Swaps at an antibody interface with a DUF4404 family protein

An arginine near the end of a helix stands out in this site on a DUF4404 family protein from Gammaproteobacteria. The binder is an antibody Fv with a heavy chain (HC) and a light chain (LC). All structures are modelled, and each verdict rests on a predicted interface score, not a measured affinity.

Target sequence: MSKQRIRELLDELGQELGRSDVDDEALDLFKALDSDIREASEAEGASSGAADADDELMQRARELEARFASKHPNLELFLREIADTLGKLGI

Starting antibody: VH: EVQLVESGGGLVQPGGSLRLSCAASGFEIRKFGMHWVRQAPGKGLEWVASIFSFVDRTSYADSVKGRFTISADTSKNTAYLQMNSLRAEDTAVYYCARMALTSDSSDSSDDYGRAYWGQGTLVTVSS VL: DIQMTQSPSSLSASVGDRVTITCRASQSISNYLAWYQQKPGKAPKLLIYSASSLASGVPSRFSGSRSGTDFTLTISSLQPEDFATYYCQQYKSSPYTFGQGTKVEIK

The two are predicted to dock like this:
Amino acid sequence: MSKQRIRELLDELGQELGRSDVDDEALDLFKALDSDIREASEAEGASSGAADADDELMQRARELEARFASKHPNLELFLREIADTLGKLGI
Amino acid sequence: EVQLVESGGGLVQPGGSLRLSCAASGFEIRKFGMHWVRQAPGKGLEWVASIFSFVDRTSYADSVKGRFTISADTSKNTAYLQMNSLRAEDTAVYYCARMALTSDSSDSSDDYGRAYWGQGTLVTVSS
Amino acid sequence: DIQMTQSPSSLSASVGDRVTITCRASQSISNYLAWYQQKPGKAPKLLIYSASSLASGVPSRFSGSRSGTDFTLTISSLQPEDFATYYCQQYKSSPYTFGQGTKVEIK
């Protein structure tokens, strides 16, 4: 359930990024984060190591959220929901 | 100056294949969604496919899934549409496009108020 | 899939008339709605994006509005160059569906 929601949010965020003018560093950070979250969400027995991985992924999502806060509120909102969902998994 | 130039259209038999190209200048296609939209003679606009290269995501209209493949070569700044198993109903002018940016910036950049479309390339599938 | 029901399919009008074209989305698309103008043999031209934002270089006689899932394009005083076909498109999610189009013809 939460893993499917995260994939949906990543898809929506990717579409929004594809019609936003963001800097190259932000795009590269998102590309890496998107790949890592999808890989983590698709692994079957991921629950045992997921807390540490989800904490790192959540912190990277929070960094991007903050980066977008001033100029890209739509991107910020998607990343906030992603980070919130990852935080639930990593508590 | 932003430009999109389609090429590769032509006459092809049913069941044949064709590859369309969309050469972009004035922006980097790796940063934006790129789209193919077609228009059959005397008909409306139909979205065909999209690619978001920076996240390696593609999507397709149901009418073309399994037959068409959208791709991009970011080093050549060119998007492609590989069309296989062509049918008479695929006859159309094919446009490539970049959608308007969803700007929420305070900048009054003209790019945020602009969508870019090529001139179109005609594909005719004749039985 | 999100369906876009556009109406009317055609209309006849005179220069100076106020013209209204509507699109209804089958589900919420927020403000992810664009209006395009297309003349024969030409690529579509963006008029309105984000439901109500005027595209660059588009005359102020064009405007867009939203009420829930109902979207309206208005031309306040029709000009000779405005005789064309108009399309709405949702771009919230794929498939990025277009309305069927509205042909605006001279009366």
């Amino acid at each position: 359930m939460s893993k499917q929601r995260i994939r949906e949010l990543l898809d929506e965020l990717g579409q929004e990024l594809g019609r936003s003018d963001v800097d190259d560093e932000a795009l590269d950070l998102f590309k890496a984060l998107d790949s890592d979250i999808r890989e983590a969400s698709e692994a079957e027995g991921a629950s045992s190591g997921a807390a540490d991985a989800d904490d790192e992924l959540m912190q990277r999502a929070r960094e991007l959220e903050a980066r977008f806060a001033s100029k890209h509120p739509n991107l910020e909102l998607f990343l906030r929901e992603i980070a919130d969902t990852l935080g639930k998994l990593g508590i | 100056e932003v430009q999109l130039v389609e090429s590769g259209g032509g006459l092809v038999q049913p069941g044949g294949s064709l590859r369309l190209s969309c050469a972009a200048s004035g922006f980097e296609i790796r940063k934006f969604g790129m789209h193919w939209v077609r228009q059959a003679p005397g008909k409306g606009l139909e979205w065909v496919a999209s690619i978001f290269s920076f996240v390696d995501r593609t999507s397709y209209a149901d009418s073309v899934k399994g037959r068409f493949t959208i791709s991009a070569d970011t080093s050549k700044n060119t998007a492609y549409l590989q069309m296989n198993s062509l049918r008479a109903e695929d006859t159309a002018v094919y446009y490539c496009a970049r959608m308007a940016l969803t700007s929420d910036s305070s900048d009054s950049s003209d790019d945020y108020g602009r969508a870019y479309w090529g001139q179109g390339t005609l594909v005719t599938v004749s039985s | 899939d999100i369906q876009m029901t556009q109406s009317p399919s055609s209309l006849s009008a005179s220069v100076g008339d106020r013209v209204t074209i509507t699109c209804r989305a089958s589900q919420s698309i927020s403000n992810y709605l664009a209006w395009y103008q297309q003349k024969p043999g030409k690529a579509p031209k963006l008029l309105i994006y984000s439901a109500s934002s005027l595209a660059s270089g588009v005359p102020s006689r064009f405007s867009g509005s939203r009420s829930g899932t109902d979207f309206t394009l208005t031309i306040s005083s029709l000009q000779p160059e405005d005789f064309a076909t108009y399309y709405c498109q949702q771009y919230k999610s794929s498939p990025y569906t277009f309305g069927q189009g509205t042909k605006v013809e001279i009366k």

Numbering is sequential along each chain, and residues without HC or LC belong to the target. The arginine, R19, initially lies among HC L101, HC T102, LC Y32 and LC Y91. Each variant is compared with the parent sequence, the best design up to that point.

The first variant combines F to S at HC position 52 with Y to W at LC position 32, and predicted binding is far weaker. In the parent, HC F52 rests against Q15 and G18, while LC Y32 hydrogen-bonds to E16 and flanks R19. The variant cannot be placed reliably, so the lost ring and the enlarged one are both suspects.

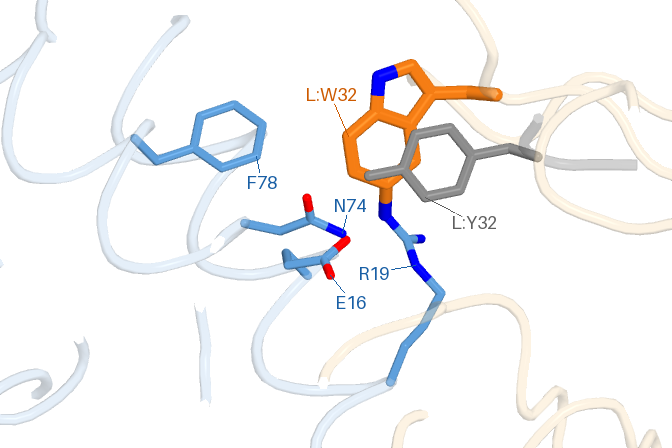
The LC Y to W swap at position 32 near target E16 and R19, with the old side chain gray, the new one orange and the target blue. Here and below, any dashes link polar atoms that lie close in one sampled model; the discussion ignores those that don't recur across predictions.

Swapping F to V at HC position 32, L to V at HC 101 and Y to W at HC 112 is predicted to be strongly deleterious. The original residues respectively graze G18, S20 and D21, lie against R19, and hydrogen-bond to the D21 backbone. No dependable pose emerges to show which change matters.

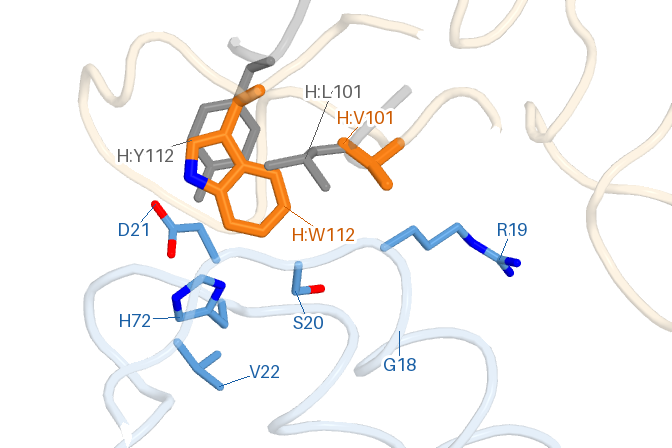
HC Y to W at position 112 and L to V at 101, laid onto the parent's pose near target R19 and D21.

A variant with R to H at HC position 30, V to R at HC 55 and R to D at HC 57 is predicted to be neutral. HC H30 holds D24 by a hydrogen bond in place of a salt bridge, and HC D57 gives up the bridge to D34. HC R55 forms a new one with D11, so gains may offset losses. The parent sequence stays.

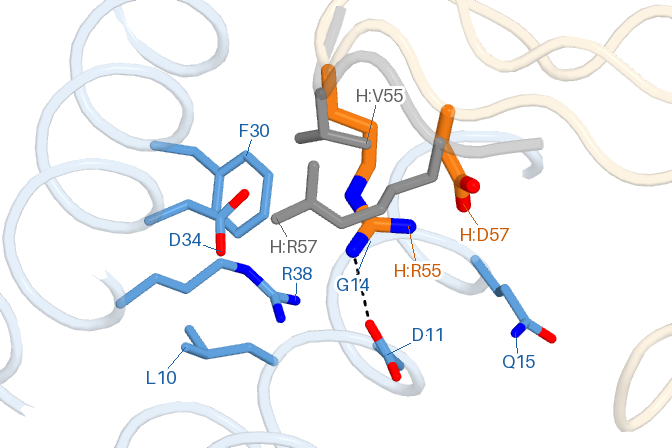
HC V to R at position 55 and R to D at 57, near target D11, F30 and D34.

With S to T at HC position 105, predicted binding is essentially unchanged. Threonine settles against K71, which serine only brushes, but the closer contact brings no evident benefit, and the swap is not kept.

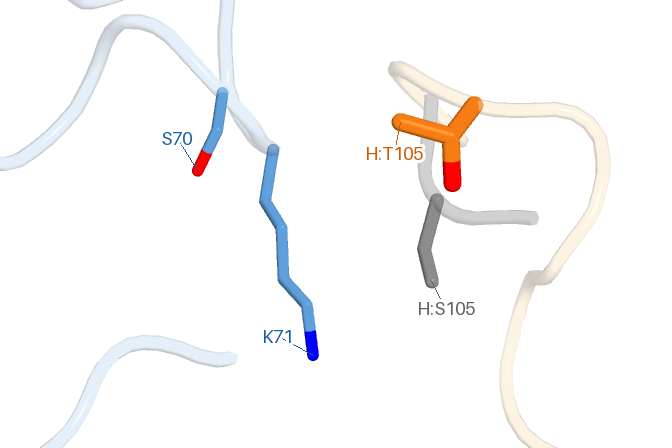
HC S to T at position 105, beside target S70 and K71.

The swap of V to L at HC position 55 is predicted to strengthen binding. Valine reaches only F30, whereas leucine also meets G14 and K31, and neighboring HC D56 gains a salt bridge to target K31. The longer nonpolar side chain probably fills this surface more completely. This variant becomes the parent sequence.

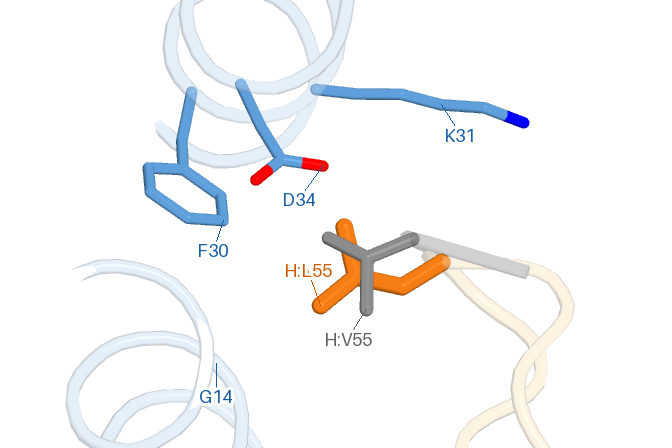
HC V to L at position 55, among target G14, F30 and K31.

Next, G to A at HC position 33 with D to E at HC 104 is superior by the score. HC A33 keeps the backbone hydrogen bond to G18 and adds close contact with that glycine, whose lack of a side chain plausibly leaves room for a methyl group. HC E104 makes a backbone hydrogen bond with K71, which the aspartate only skims. Either could account for the gain, and both are carried forward.

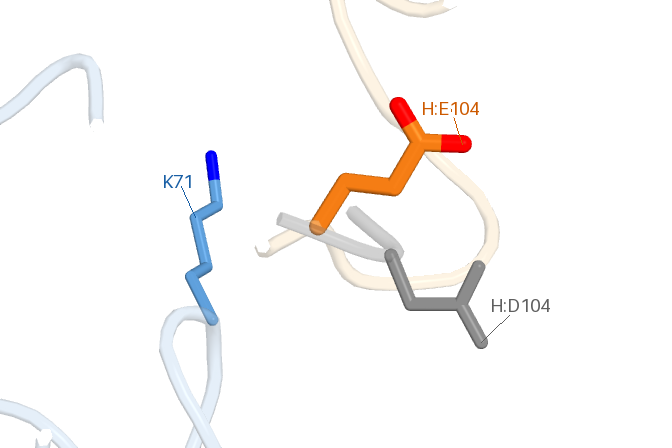
HC D to E at position 104, beside target K71.

Pairing F to L at HC position 54 with Y to K at LC position 91 is predicted to weaken binding. HC L54 still meets L27 and K31 but loses the backbone hydrogen bond to the latter. LC K91 keeps its backbone bond to R19, yet no longer lies against it and brings in a like charge. Either lost ring may matter, and the pair is discarded.

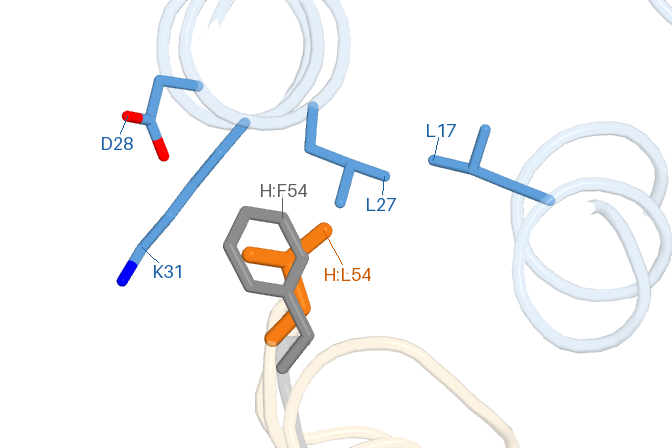
HC F to L at position 54, near target L27 and K31.

The S to T swap at HC position 105 returns alongside K to R at LC position 92, and the pair is predicted to be neutral. Contact with K71 persists, and arginine forms the same salt bridge to E12 as lysine. Neither conservative swap is retained.

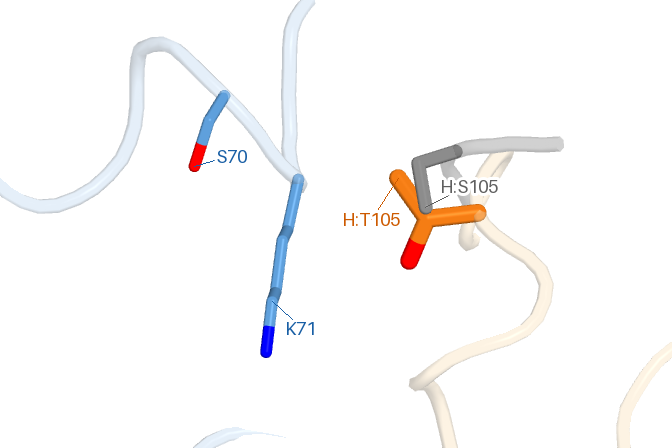
HC S to T at position 105, next to target S70 and K71.

For M to F at HC position 99, Y to V at LC 32 and S to L at LC 93, predicted binding is stronger. Neither residue at HC 99 has a lasting target contact. LC V32 gives up E16 but stays against R19, and LC L93 reaches E12, where serine only grazes Q15. LC K92 trades its E12 salt bridge for a backbone hydrogen bond to R19, and LC S94 gains one to Q15. The light chain may therefore sit more snugly, although no single swap can be credited. All three enter the parent sequence.

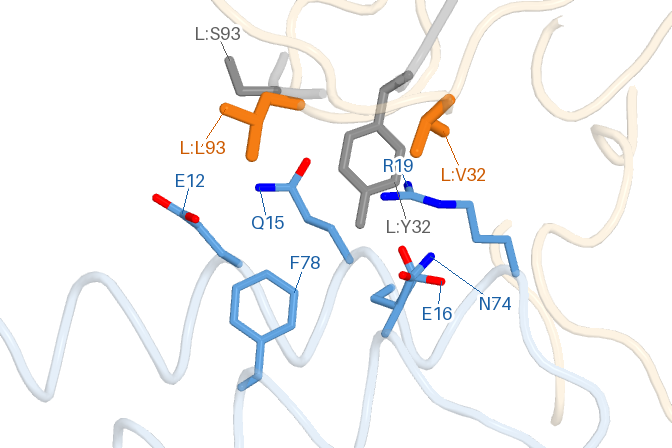
LC Y to V at position 32 and S to L at 93, near target E12, E16 and R19.

Changing T to S at HC position 102 leaves predicted binding about level. Serine preserves the hydrogen bond to E16 and the backbone bond with R19, while losing the close fit against that arginine. The methyl group thus seems dispensable, though the parent keeps threonine.

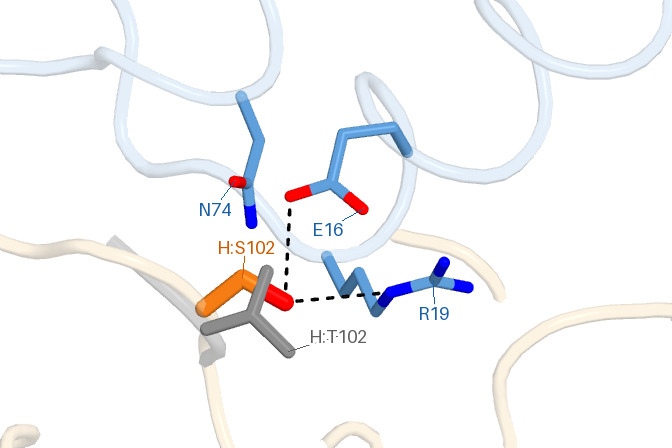
HC T to S at position 102, beside target E16 and R19.

The combination of F to G at HC position 52 and Y to F at LC position 96 is markedly inferior by the score. Glycine abandons L17 and G18, and phenylalanine lacks the hydroxyl that bonds to Q15. Both variants that remove the HC F52 ring fare very poorly, suggesting that it matters, though each carries another swap.

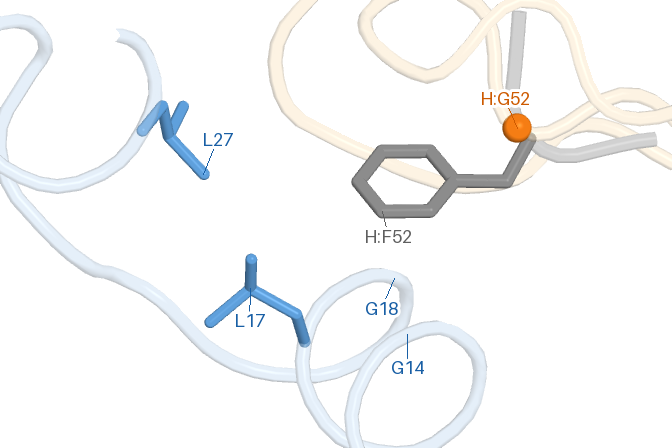
HC F to G at position 52, facing target L17 and G18.

Together, R to Y at HC position 57, L to Y at HC 101 and S to G at LC 94 are predicted to be deleterious. HC Y57 replaces the D34 salt bridge with hydrogen bonds to D34 and R38, while LC G94 keeps the backbone bond to Q15. HC Y101 spreads from R19 onto S20 and D21, but adjacent HC T102 loses its backbone bond with R19. The bulkier ring may displace the loop, and the variant is set aside.

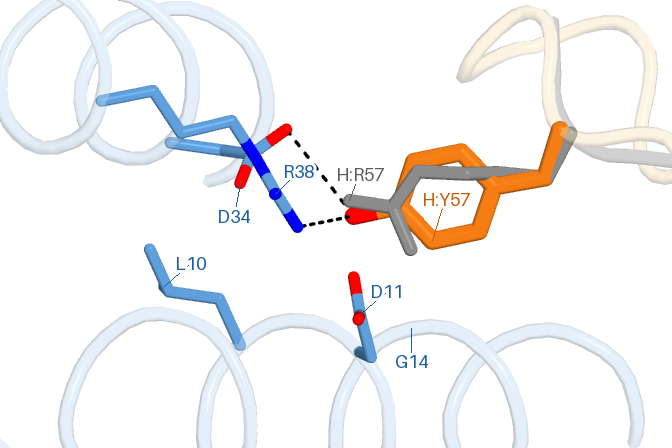
HC R to Y at position 57, near target G14, D34 and R38.

A variant carrying T to S at HC position 102, S to P at HC 103 and S to T at HC 105 is comparable by the score. HC S102 keeps its hydrogen bonds, HC P103 leaves H72, and HC T105 bonds to the backbone of S70 and K71. LC V32 loses touch with R19. The contacts shift without clear gain, so the parent sequence stands.

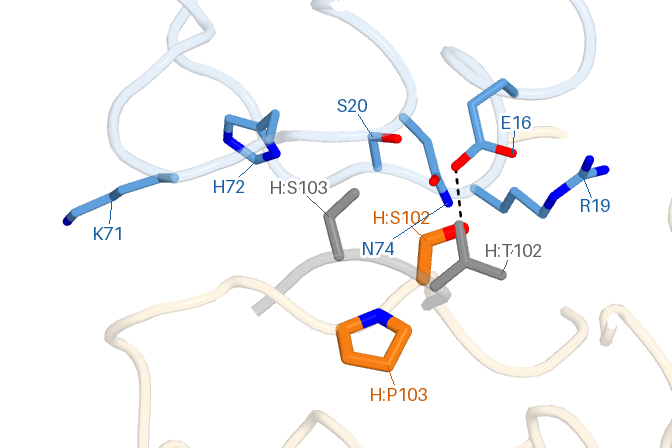
HC T to S at position 102 and S to P at 103, near target R19, K71 and H72.

Predicted binding is weaker with S to V at HC position 106 and V to Y at LC position 32. HC V106 loses a faint contact with K71. The restored tyrosine hydrogen-bonds to E16 and N74, but LC L93 parts from E12. The added hydrogen bonds do not ensure a gain, and neither swap is adopted.

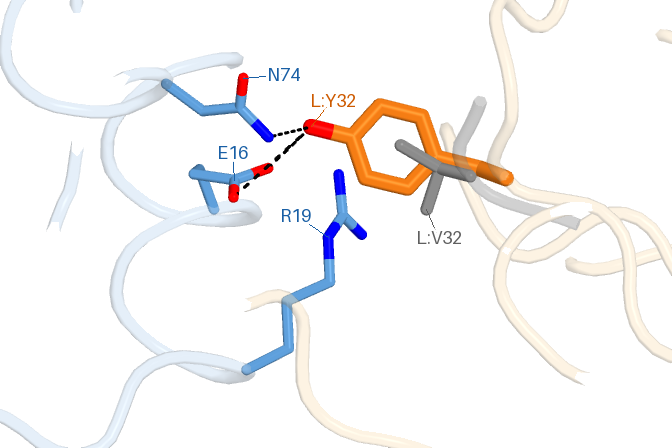
LC V to Y at position 32, near target E16, R19 and N74.

Joining R to K at HC position 57 with V to Y at LC position 32 is inferior by the score. Lysine loses the D34 salt bridge yet remains near the like charge of R38. Tyrosine again bonds to E16 and N74, and LC L93 again leaves E12. This recurrence hints that the ring hinders the light chain's fit, although the swap is never tested alone.

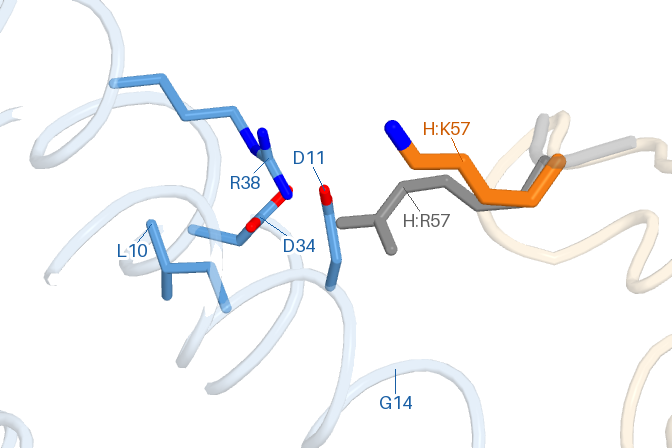
HC R to K at position 57, near target D34 and R38.

The best design overall carries HC A33, L55, F99 and E104 with LC V32 and L93. Its modelled interface is confident, and its predicted binding is far stronger than that of the starting antibody.

Final antibody: VH: EVQLVESGGGLVQPGGSLRLSCAASGFEIRKFAMHWVRQAPGKGLEWVASIFSFLDRTSYADSVKGRFTISADTSKNTAYLQMNSLRAEDTAVYYCARFALTSESSDSSDDYGRAYWGQGTLVTVSS VL: DIQMTQSPSSLSASVGDRVTITCRASQSISNVLAWYQQKPGKAPKLLIYSASSLASGVPSRFSGSRSGTDFTLTISSLQPEDFATYYCQQYKLSPYTFGQGTKVEIK

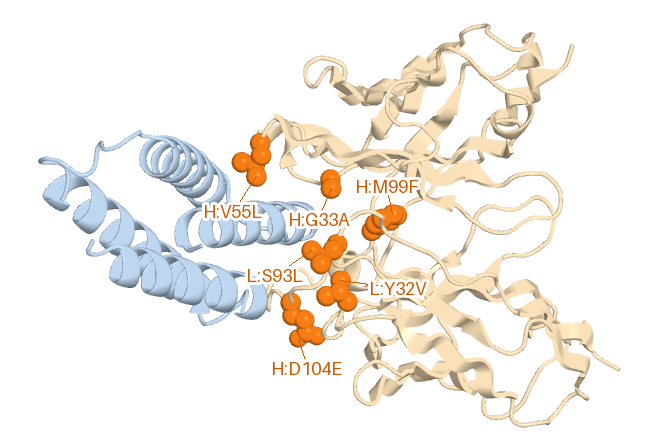
The final complex, with the target pale blue, the binder pale orange and side chains that differ from the start as orange spheres.

The predictions favor a binder that surrounds R19 with HC L101, LC V32 and LC Y91 and anchors it through backbone hydrogen bonds. Along the helices, they favor nonpolar side chains matched to the available space: alanine at HC 33 against G18, phenylalanine at HC 52 and 54, and leucine at HC 55 against F30 and at LC 93 against E12. The best design also keeps hydroxyls at HC 102 for E16 and LC 96 for Q15, and basic residues at HC 30, 31 and 57 for D24 and D34, though the bridges from HC 30 and 57 can be traded for other contacts. Threonine at HC 105 offers no predicted gain. Mostly on the evidence of combined swaps, the predictions disfavor removing the rings at HC 52, HC 54 or LC 91, placing lysine beside R19, and putting a bulky aromatic at HC 101 or LC 32.